# Tuning a minibinder against a Streptomyces beta-xylosidase domain

The target was the beta-xylosidase C-terminal Concanavalin A-like domain-containing protein from Streptomyces himalayensis.

Target sequence: MARRVTAARCSFEATMEYRPRTYQHLAGITAYYNTRNWYYLYVTADDHGQAVLRAASCDQGVLSVDEAGQEPLGAITRLRLGLDIDGADLRFRYDLGRGWRPFGPPLDATVLSDEHAEHIEDGRIRSLGFTGAFVGQWAWDLTGGSHHADFDEAKYHTLP

Starting binder: RRRLSFRNGKMVLVDEDGNVIYVDNVVWRDKKGRLMMPAVIYDENGNPIAVETDPVDVTDLFRPR

Here is the predicted structure of the unmutated complex.
């Protein structure tokens, strides 16, 4: 029997070591239902090569970026990233070495629900449904290289 | 310790039962120059377990800014 992540309280966090060099290097954590429905908290480099923390979302295939602004990281290359799901609220947080801080406003966790994420258009399934949402790490390198992010101290907890 | 290194995108996901699922994210440029992402979800042994047929335009995720 599968259980829905959005029907329970949960938290996920990890420590990440990452040195992006370009805006095509992204790495962070995600709450993910399918390709069309997810939230992503990530570190990348801006167009001046400076490391920044950002968030993005996808809601039934519609991508939104930068709605929570960004946090410059300066010379910091090691940070903690976290997310908490509590009912219909999803909240990102980060820790640069001085304690946890929220990143952005509360987000709509129902984007990750079966009722929202499963979708049929004109008799075709537009996305494959899963029995519940996932949490984890997500990283990108579109430069043709093999840039990497290192994660450790991953913690996943569920609460009734 | 887990290191993610890849040419496009990769996820390592955990479900509520503790199962680890790997997702490779492959982008391509369509005829309009957009970066499009389908999903192929792979299990821990590298077998595909789900395929998304409606790709998502992720161009703005990788835009210089």
């Amino acid at each position: 029997m599968a259980r829905r992540v959005t029907a329970a309280r949960c938290s996920f966090e990890a420590t990440m070591e990452y040195r992006p060099r370009t805006y095509q290097h992204l790495a962070g954590i995600t709450a993910y239902y399918n390709t069309r429905n997810w939230y992503y908290l990530y570190v990348t480099a801006d167009d001046h090569g400076q490391a920044v923390l950002r968030a993005a979302s996808c809601d039934q295939g519609v991508l939104s970026v930068d709605e929570a602004g960004q946090e410059p990281l300066g010379a910091i290359t090691r940070l903690r990233l976290g997310l908490d799901i509590d009912g219909a609220d999803l909240r990102f947080r980060y820790d640069l070495g001085r304690g946890w801080r929220p990143f952005g406003p509360p987000l709509d966790a129902t984007v990750l629900s079966d009722e929202h994420a499963e979708h049929i258009e004109d008799g075709r399934i537009r996305s494959l449904g899963f029995t519940g949402a996932f949490v984890g790490q997500w990283a990108w390198d579109l430069t043709g290289g093999s840039h990497h992010a290192d994660f450790d101290e991953a913690k996943y907890h569920t609460l009734p | 310790r887990r290191r993610l290194s890849f040419r496009n995108g990769k996820m390592v996901l955990v479900d509520e039962d503790g199962n680890v699922i790997y997702v490779d994210n492959v982008v391509w440029r369509d005829k309009k120059g957009r970066l499009m992402m389908p999903a192929v979800i792979y299990d821990e042994n590298g077998n595909p377990i789900a395929v998304e047929t409606d790709p998502v335009d992720v161009t703005d995720l990788f835009r210089p800014r």

Nothing here was measured: all structures and binding effects are computational predictions.

## The paired strands and nearby loops

The first mutant was Arg2Ile, where arginine made a backbone hydrogen bond with target Phe151. The predicted outcome was no real change in binding, so Arg2 stayed. Isoleucine kept the bond, which needs no particular side chain.

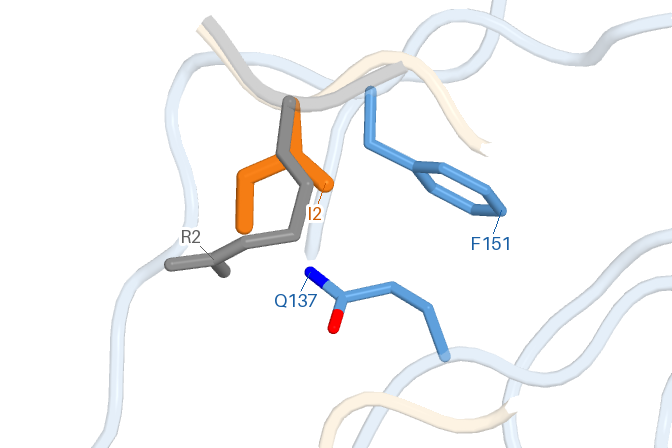
Arg2Ile near target Gln137 and Phe151, with the old side chain gray, the new one orange and target residues blue. Here and below, any dashes link polar atoms that lie close in one sampled model; some don't hold up in repeat predictions, and the text doesn't count them.

In Phe6Ala/Asp15Ser/Val56Ala, the old residues rested on the target's Ala139 to Asp141, Phe134, and a patch around Arg36, respectively. With these mutations introduced, predicted binding improved, and this became the working design. Ala6 only grazed the target, Ser15 kept Phe134, and Ala56 kept just Arg36. Binder Glu52 gained hydrogen bonds to target Tyr32 and Thr35. Smaller residues may have let the binder settle better, though no single mutation can be credited.

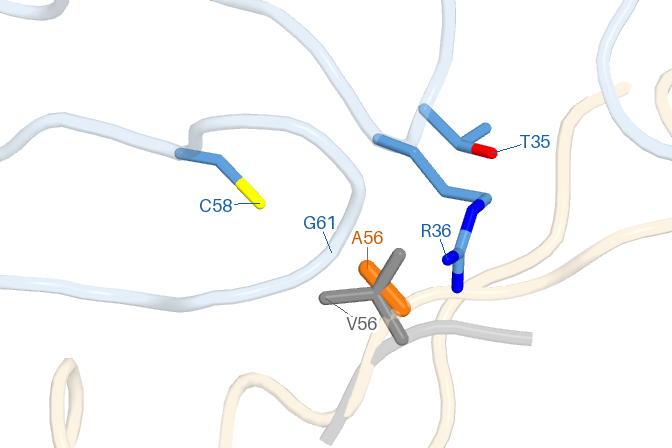
Val56Ala with target Thr35, Arg36, Cys58 and Gly61.

Next came Ser5Asp/Glu16Gly/Met37Ser. Ser5 hydrogen-bonded to the backbone of target Ser146, Glu16 brushed target Tyr156, and Met37 lay against target Thr35, Trp38, Trp138 and Trp140. For this variant, modelled binding deteriorated sharply. Asp5 lost the hydrogen bond, and Gly16 and Ser37 made only faint contact. Removing methionine from the tryptophans is a plausible cause, but it was not tested alone.

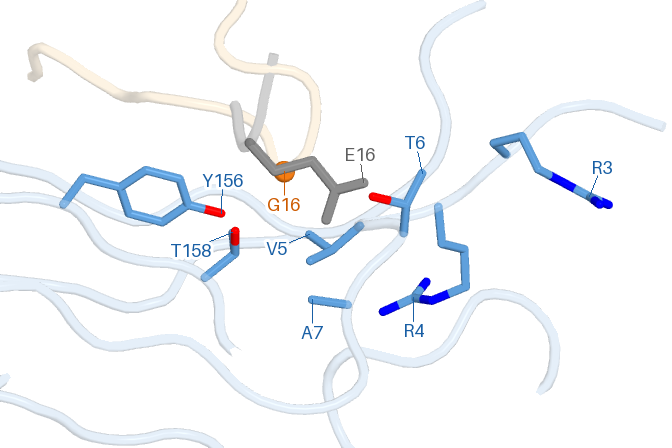
Glu16Gly with target Val5, Tyr156, Thr158 and their neighbors.

Arg7Lys replaced an arginine that hydrogen-bonded to the backbone of target Gly144. The computed verdict was neutral, and the mutation was set aside. Lysine merely skimmed that loop, suggesting the bond contributed little.

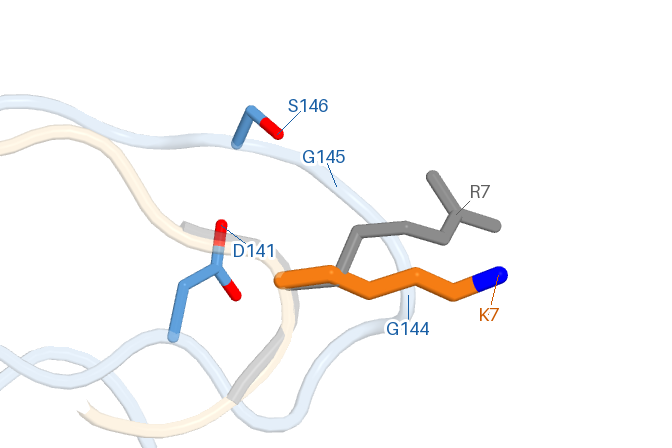
Arg7Lys beside target Asp141, Gly144, Gly145 and Ser146.

Lys10Glu reversed the charge of a residue whose backbone paired with target Ala139. This variant was predicted to bind far less strongly. The binder shifted, losing that pairing and the one between its Asn8 and target Asp141. A negative charge may be unwelcome along this strand, although the lysine had shown no salt bridge.

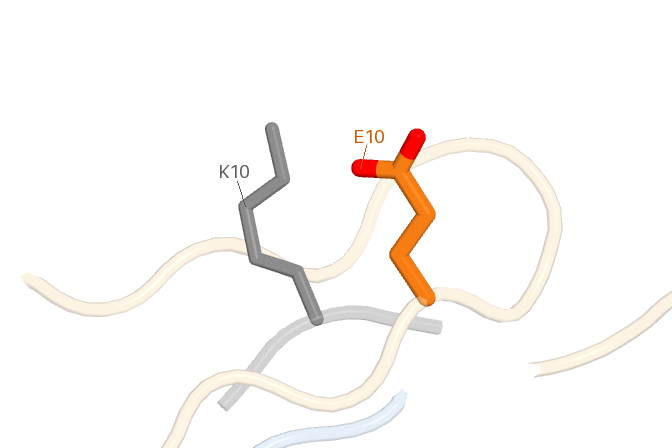
Lys10Glu, with the old binder laid onto the new pose and no target residue close enough to draw.

## Around target Phe134 and Tyr32

Ile21Glu changed a residue that leaned on target Phe134. The predicted result was a large loss of binding. Glutamate found no lasting partner, and the binder moved, altering its strand pairing. A charged group was presumably a poor cover for the aromatic ring.

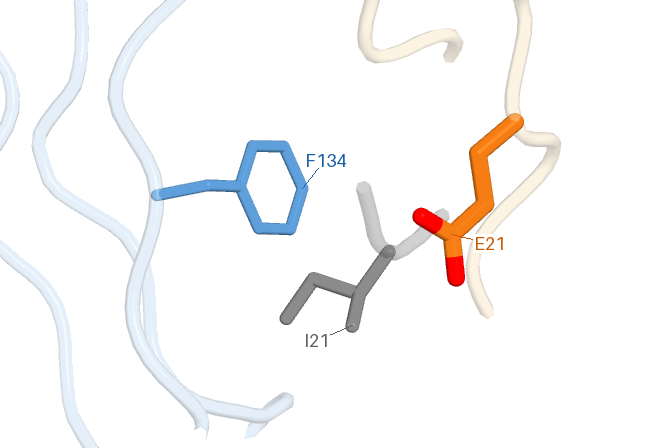
Ile21Glu and target Phe134, with the old binder laid onto the new pose.

Glu52Lys removed the glutamate that hydrogen-bonded to target Tyr32 and the Thr35 backbone while touching Asn34. With lysine there, modelled binding weakened greatly. The new side chain made no stable contact and the binder was displaced, likely because lysine cannot accept hydrogen bonds as a carboxylate does.

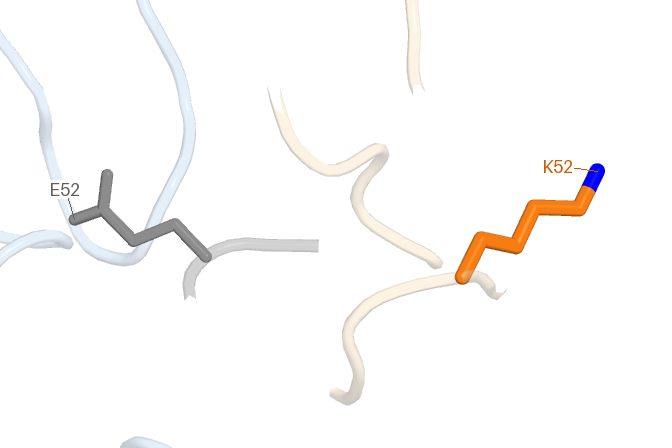
Glu52Lys, with the old binder laid onto the new pose and no target residue near enough to show.

In Leu4Asn/Ile41Thr/Arg65Tyr, Leu4 nestled against target Gln137 to Ala139 and Phe151, and Ile41 grazed target Phe130. Arg65 hydrogen-bonded to target Tyr42 and formed a salt bridge with target Asp66. Binding was expected to deteriorate for this variant. Asn4 gave up Gln137 and Trp138, Thr41 lost touch, and Tyr65 retained only target Arg54. Either the lost nonpolar packing or the lost polar bonds could be responsible.

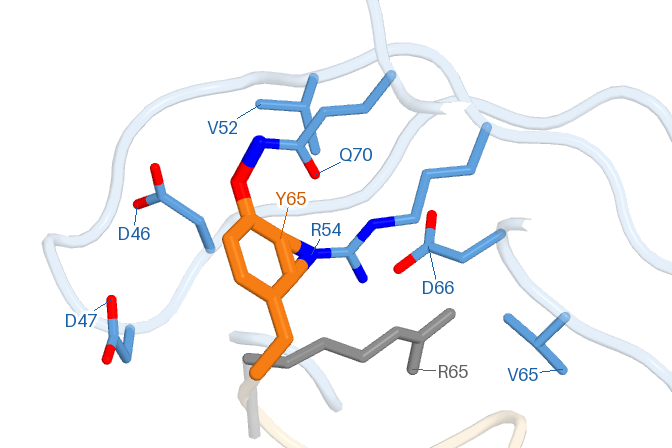
Arg65Tyr among target Asp46, Asp47, Arg54, Val65 and Asp66.

Glu52Gly deleted the side chain that reached target Tyr32 and Thr35. The computed verdict was a large loss. Glycine held no contact, and the binder again changed position. Together with the lysine result, this suggested that the glutamate's own bonds mattered, beyond simply avoiding a positive charge.

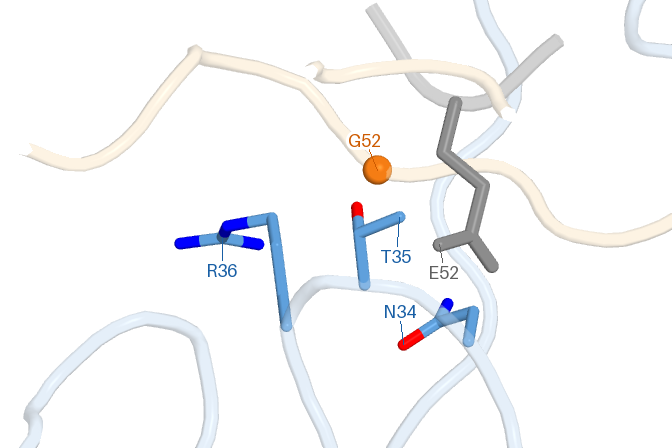
Glu52Gly and target Asn34, Thr35 and Arg36, with the old binder laid onto the new pose.

## Hydrophobic patches and the central strand

Phe62Asn replaced a ring that sat against target Leu26, Trp140 and Leu142. The variant was predicted to bind less strongly. Asparagine kept Leu142 and added a hydrogen bond to target Gln24, which apparently could not repay the lost hydrophobic contact.

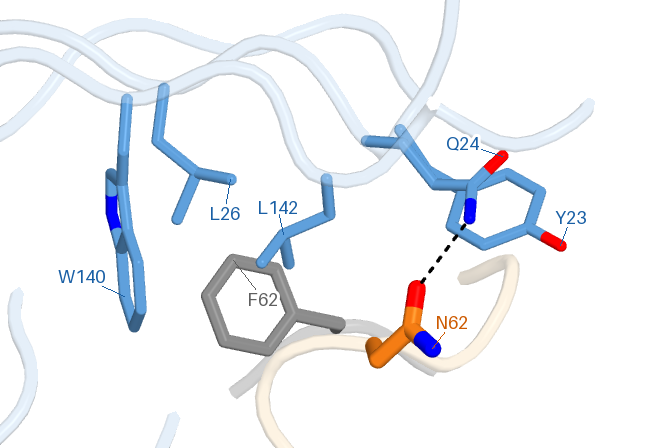
Phe62Asn with target Tyr23, Gln24, Leu26, Trp140 and Leu142.

Ile41Val shortened a side chain that only brushed target Phe130. The predicted outcome was essentially unchanged binding, so isoleucine remained. Valine made no consistent contact, but there seemed to have been little to lose.

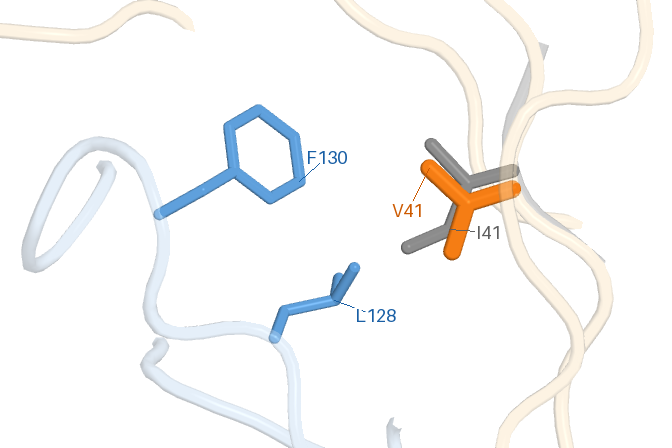
Ile41Val near target Leu128 and Phe130.

Leu13Lys altered a residue lying across target Tyr32, Phe134 and Gly136. Once it was introduced, predicted binding fell steeply. Lysine touched only Phe134, and binder Ser15 and Ile21 both came away from that ring. Placing a charge in this nonpolar cluster probably disrupted it.

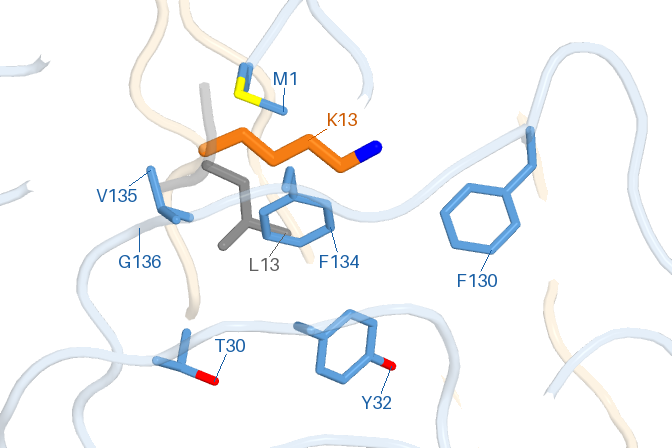
Leu13Lys with target Thr30, Tyr32, Phe130, Phe134, Val135 and Gly136.

Lys10Arg revisited the residue paired through its backbone with target Ala139. Modelled binding improved, and this mutant became the working design. Arginine kept the same bond and added no contact, so the interface does not explain the gain. Alongside the glutamate result, it hinted that a positive charge suits this position.

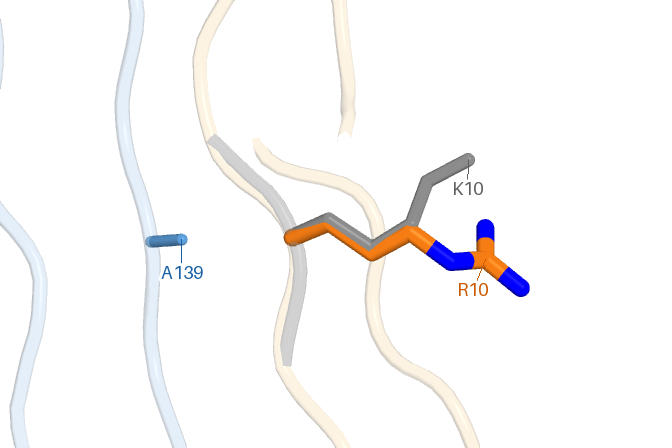
Lys10Arg beside target Ala139.

Ile21Val trimmed the isoleucine resting on target Phe134. The computed verdict was neutral, and Ile21 was retained. Valine touched both Phe134 and target Phe130. Given the earlier glutamate, nonpolar character seemed more important here than exact size.

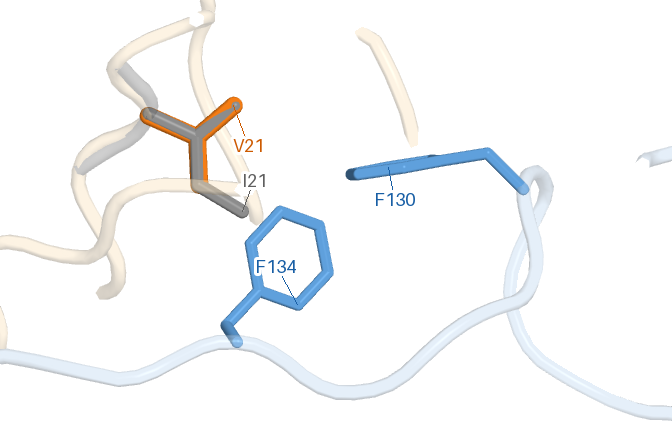
Ile21Val with target Phe130 and Phe134.

## The first strand and the C-terminal loop

Leu4Tyr/Gly9Val/Pro64Phe enlarged Leu4, which met target Gln137 to Ala139 and Phe151; Gly9, which skimmed target Ala139 and Trp140; and Pro64, which touched target Tyr23. The variant was expected to bind much less strongly. Tyr4 lost Trp138 and Ala139, while Val9 reached target Trp138 and Trp140, and Phe64 spread toward target Asp46 and Arg54. Extra contact was evidently not enough. Crowding or backbone strain may have contributed, but the mutations cannot be separated.

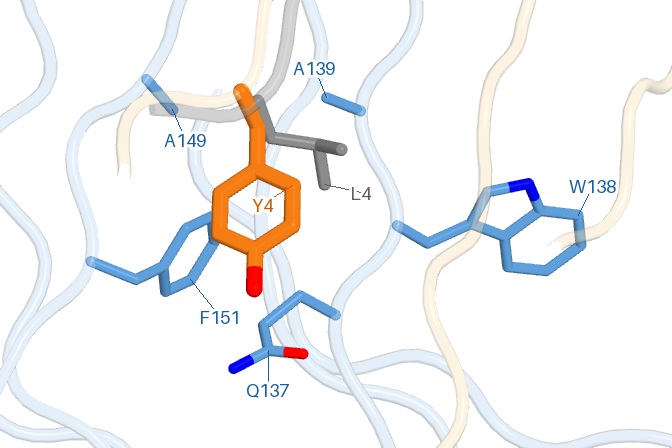
Leu4Tyr with target Gln137, Trp138, Ala139, Ala149 and Phe151.

Asp57Asn neutralized a residue in only fleeting contact with target Leu63. The predicted outcome was a large loss of binding. Asparagine had no firm target partner, and binder Arg65 lost its hydrogen bond to target Tyr42 and its salt bridge to target Asp66. The effect was probably indirect, with aspartate perhaps helping to organize the binder's tail.

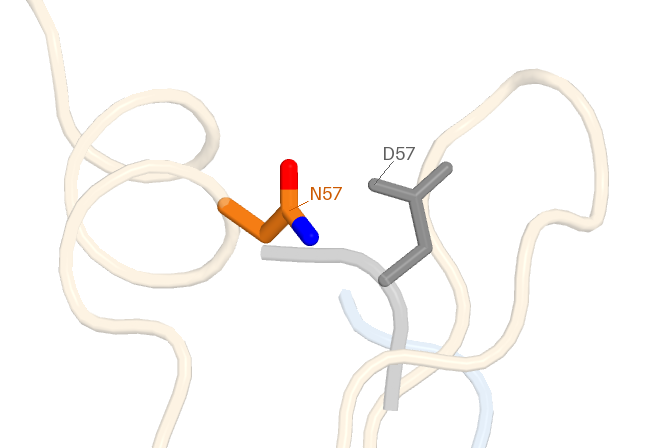
Asp57Asn, with the old binder laid onto the new pose and no target residue within drawing range.

## What this target wants

The best design carried Phe6Ala/Lys10Arg/Asp15Ser/Val56Ala. It was predicted to bind far better than the starting binder, with a confidently modelled interface.

Final binder: RRRLSARNGRMVLVSEDGNVIYVDNVVWRDKKGRLMMPAVIYDENGNPIAVETDPADVTDLFRPR

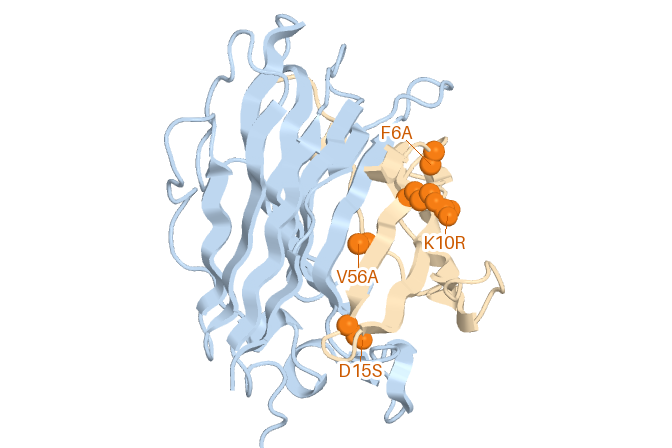
The final complex, with the target pale blue, the binder pale orange and side chains that differ from the start as orange spheres.

The predictions favored a binder whose strands pair with the target's backbone: binder residues 2 and 4 with target Phe151 and Ala149, and residues 10, 12 and 14 with target Ala139, Gln137 and Val135. Around that framework, they favored nonpolar side chains on the target's hydrophobic patches, namely leucine at binder position 13, isoleucine or valine at 21, and phenylalanine at 62. The preferred charged residues were Glu52, for its bonds to target Tyr32 and Thr35, arginine at 10, and Asp57, despite its scant direct contact.

Support for the binder's Leu4, Met37 and Arg65, and for small residues at 6, 15 and 56, came only from combined mutants. Binder positions 2, 7 and 41 tolerated the single substitutions tried. The models argued against putting charges on target Phe134, placing an acid at binder position 10, removing the carboxylate at 52 or 57, and trading the ring at 62 for a small polar group.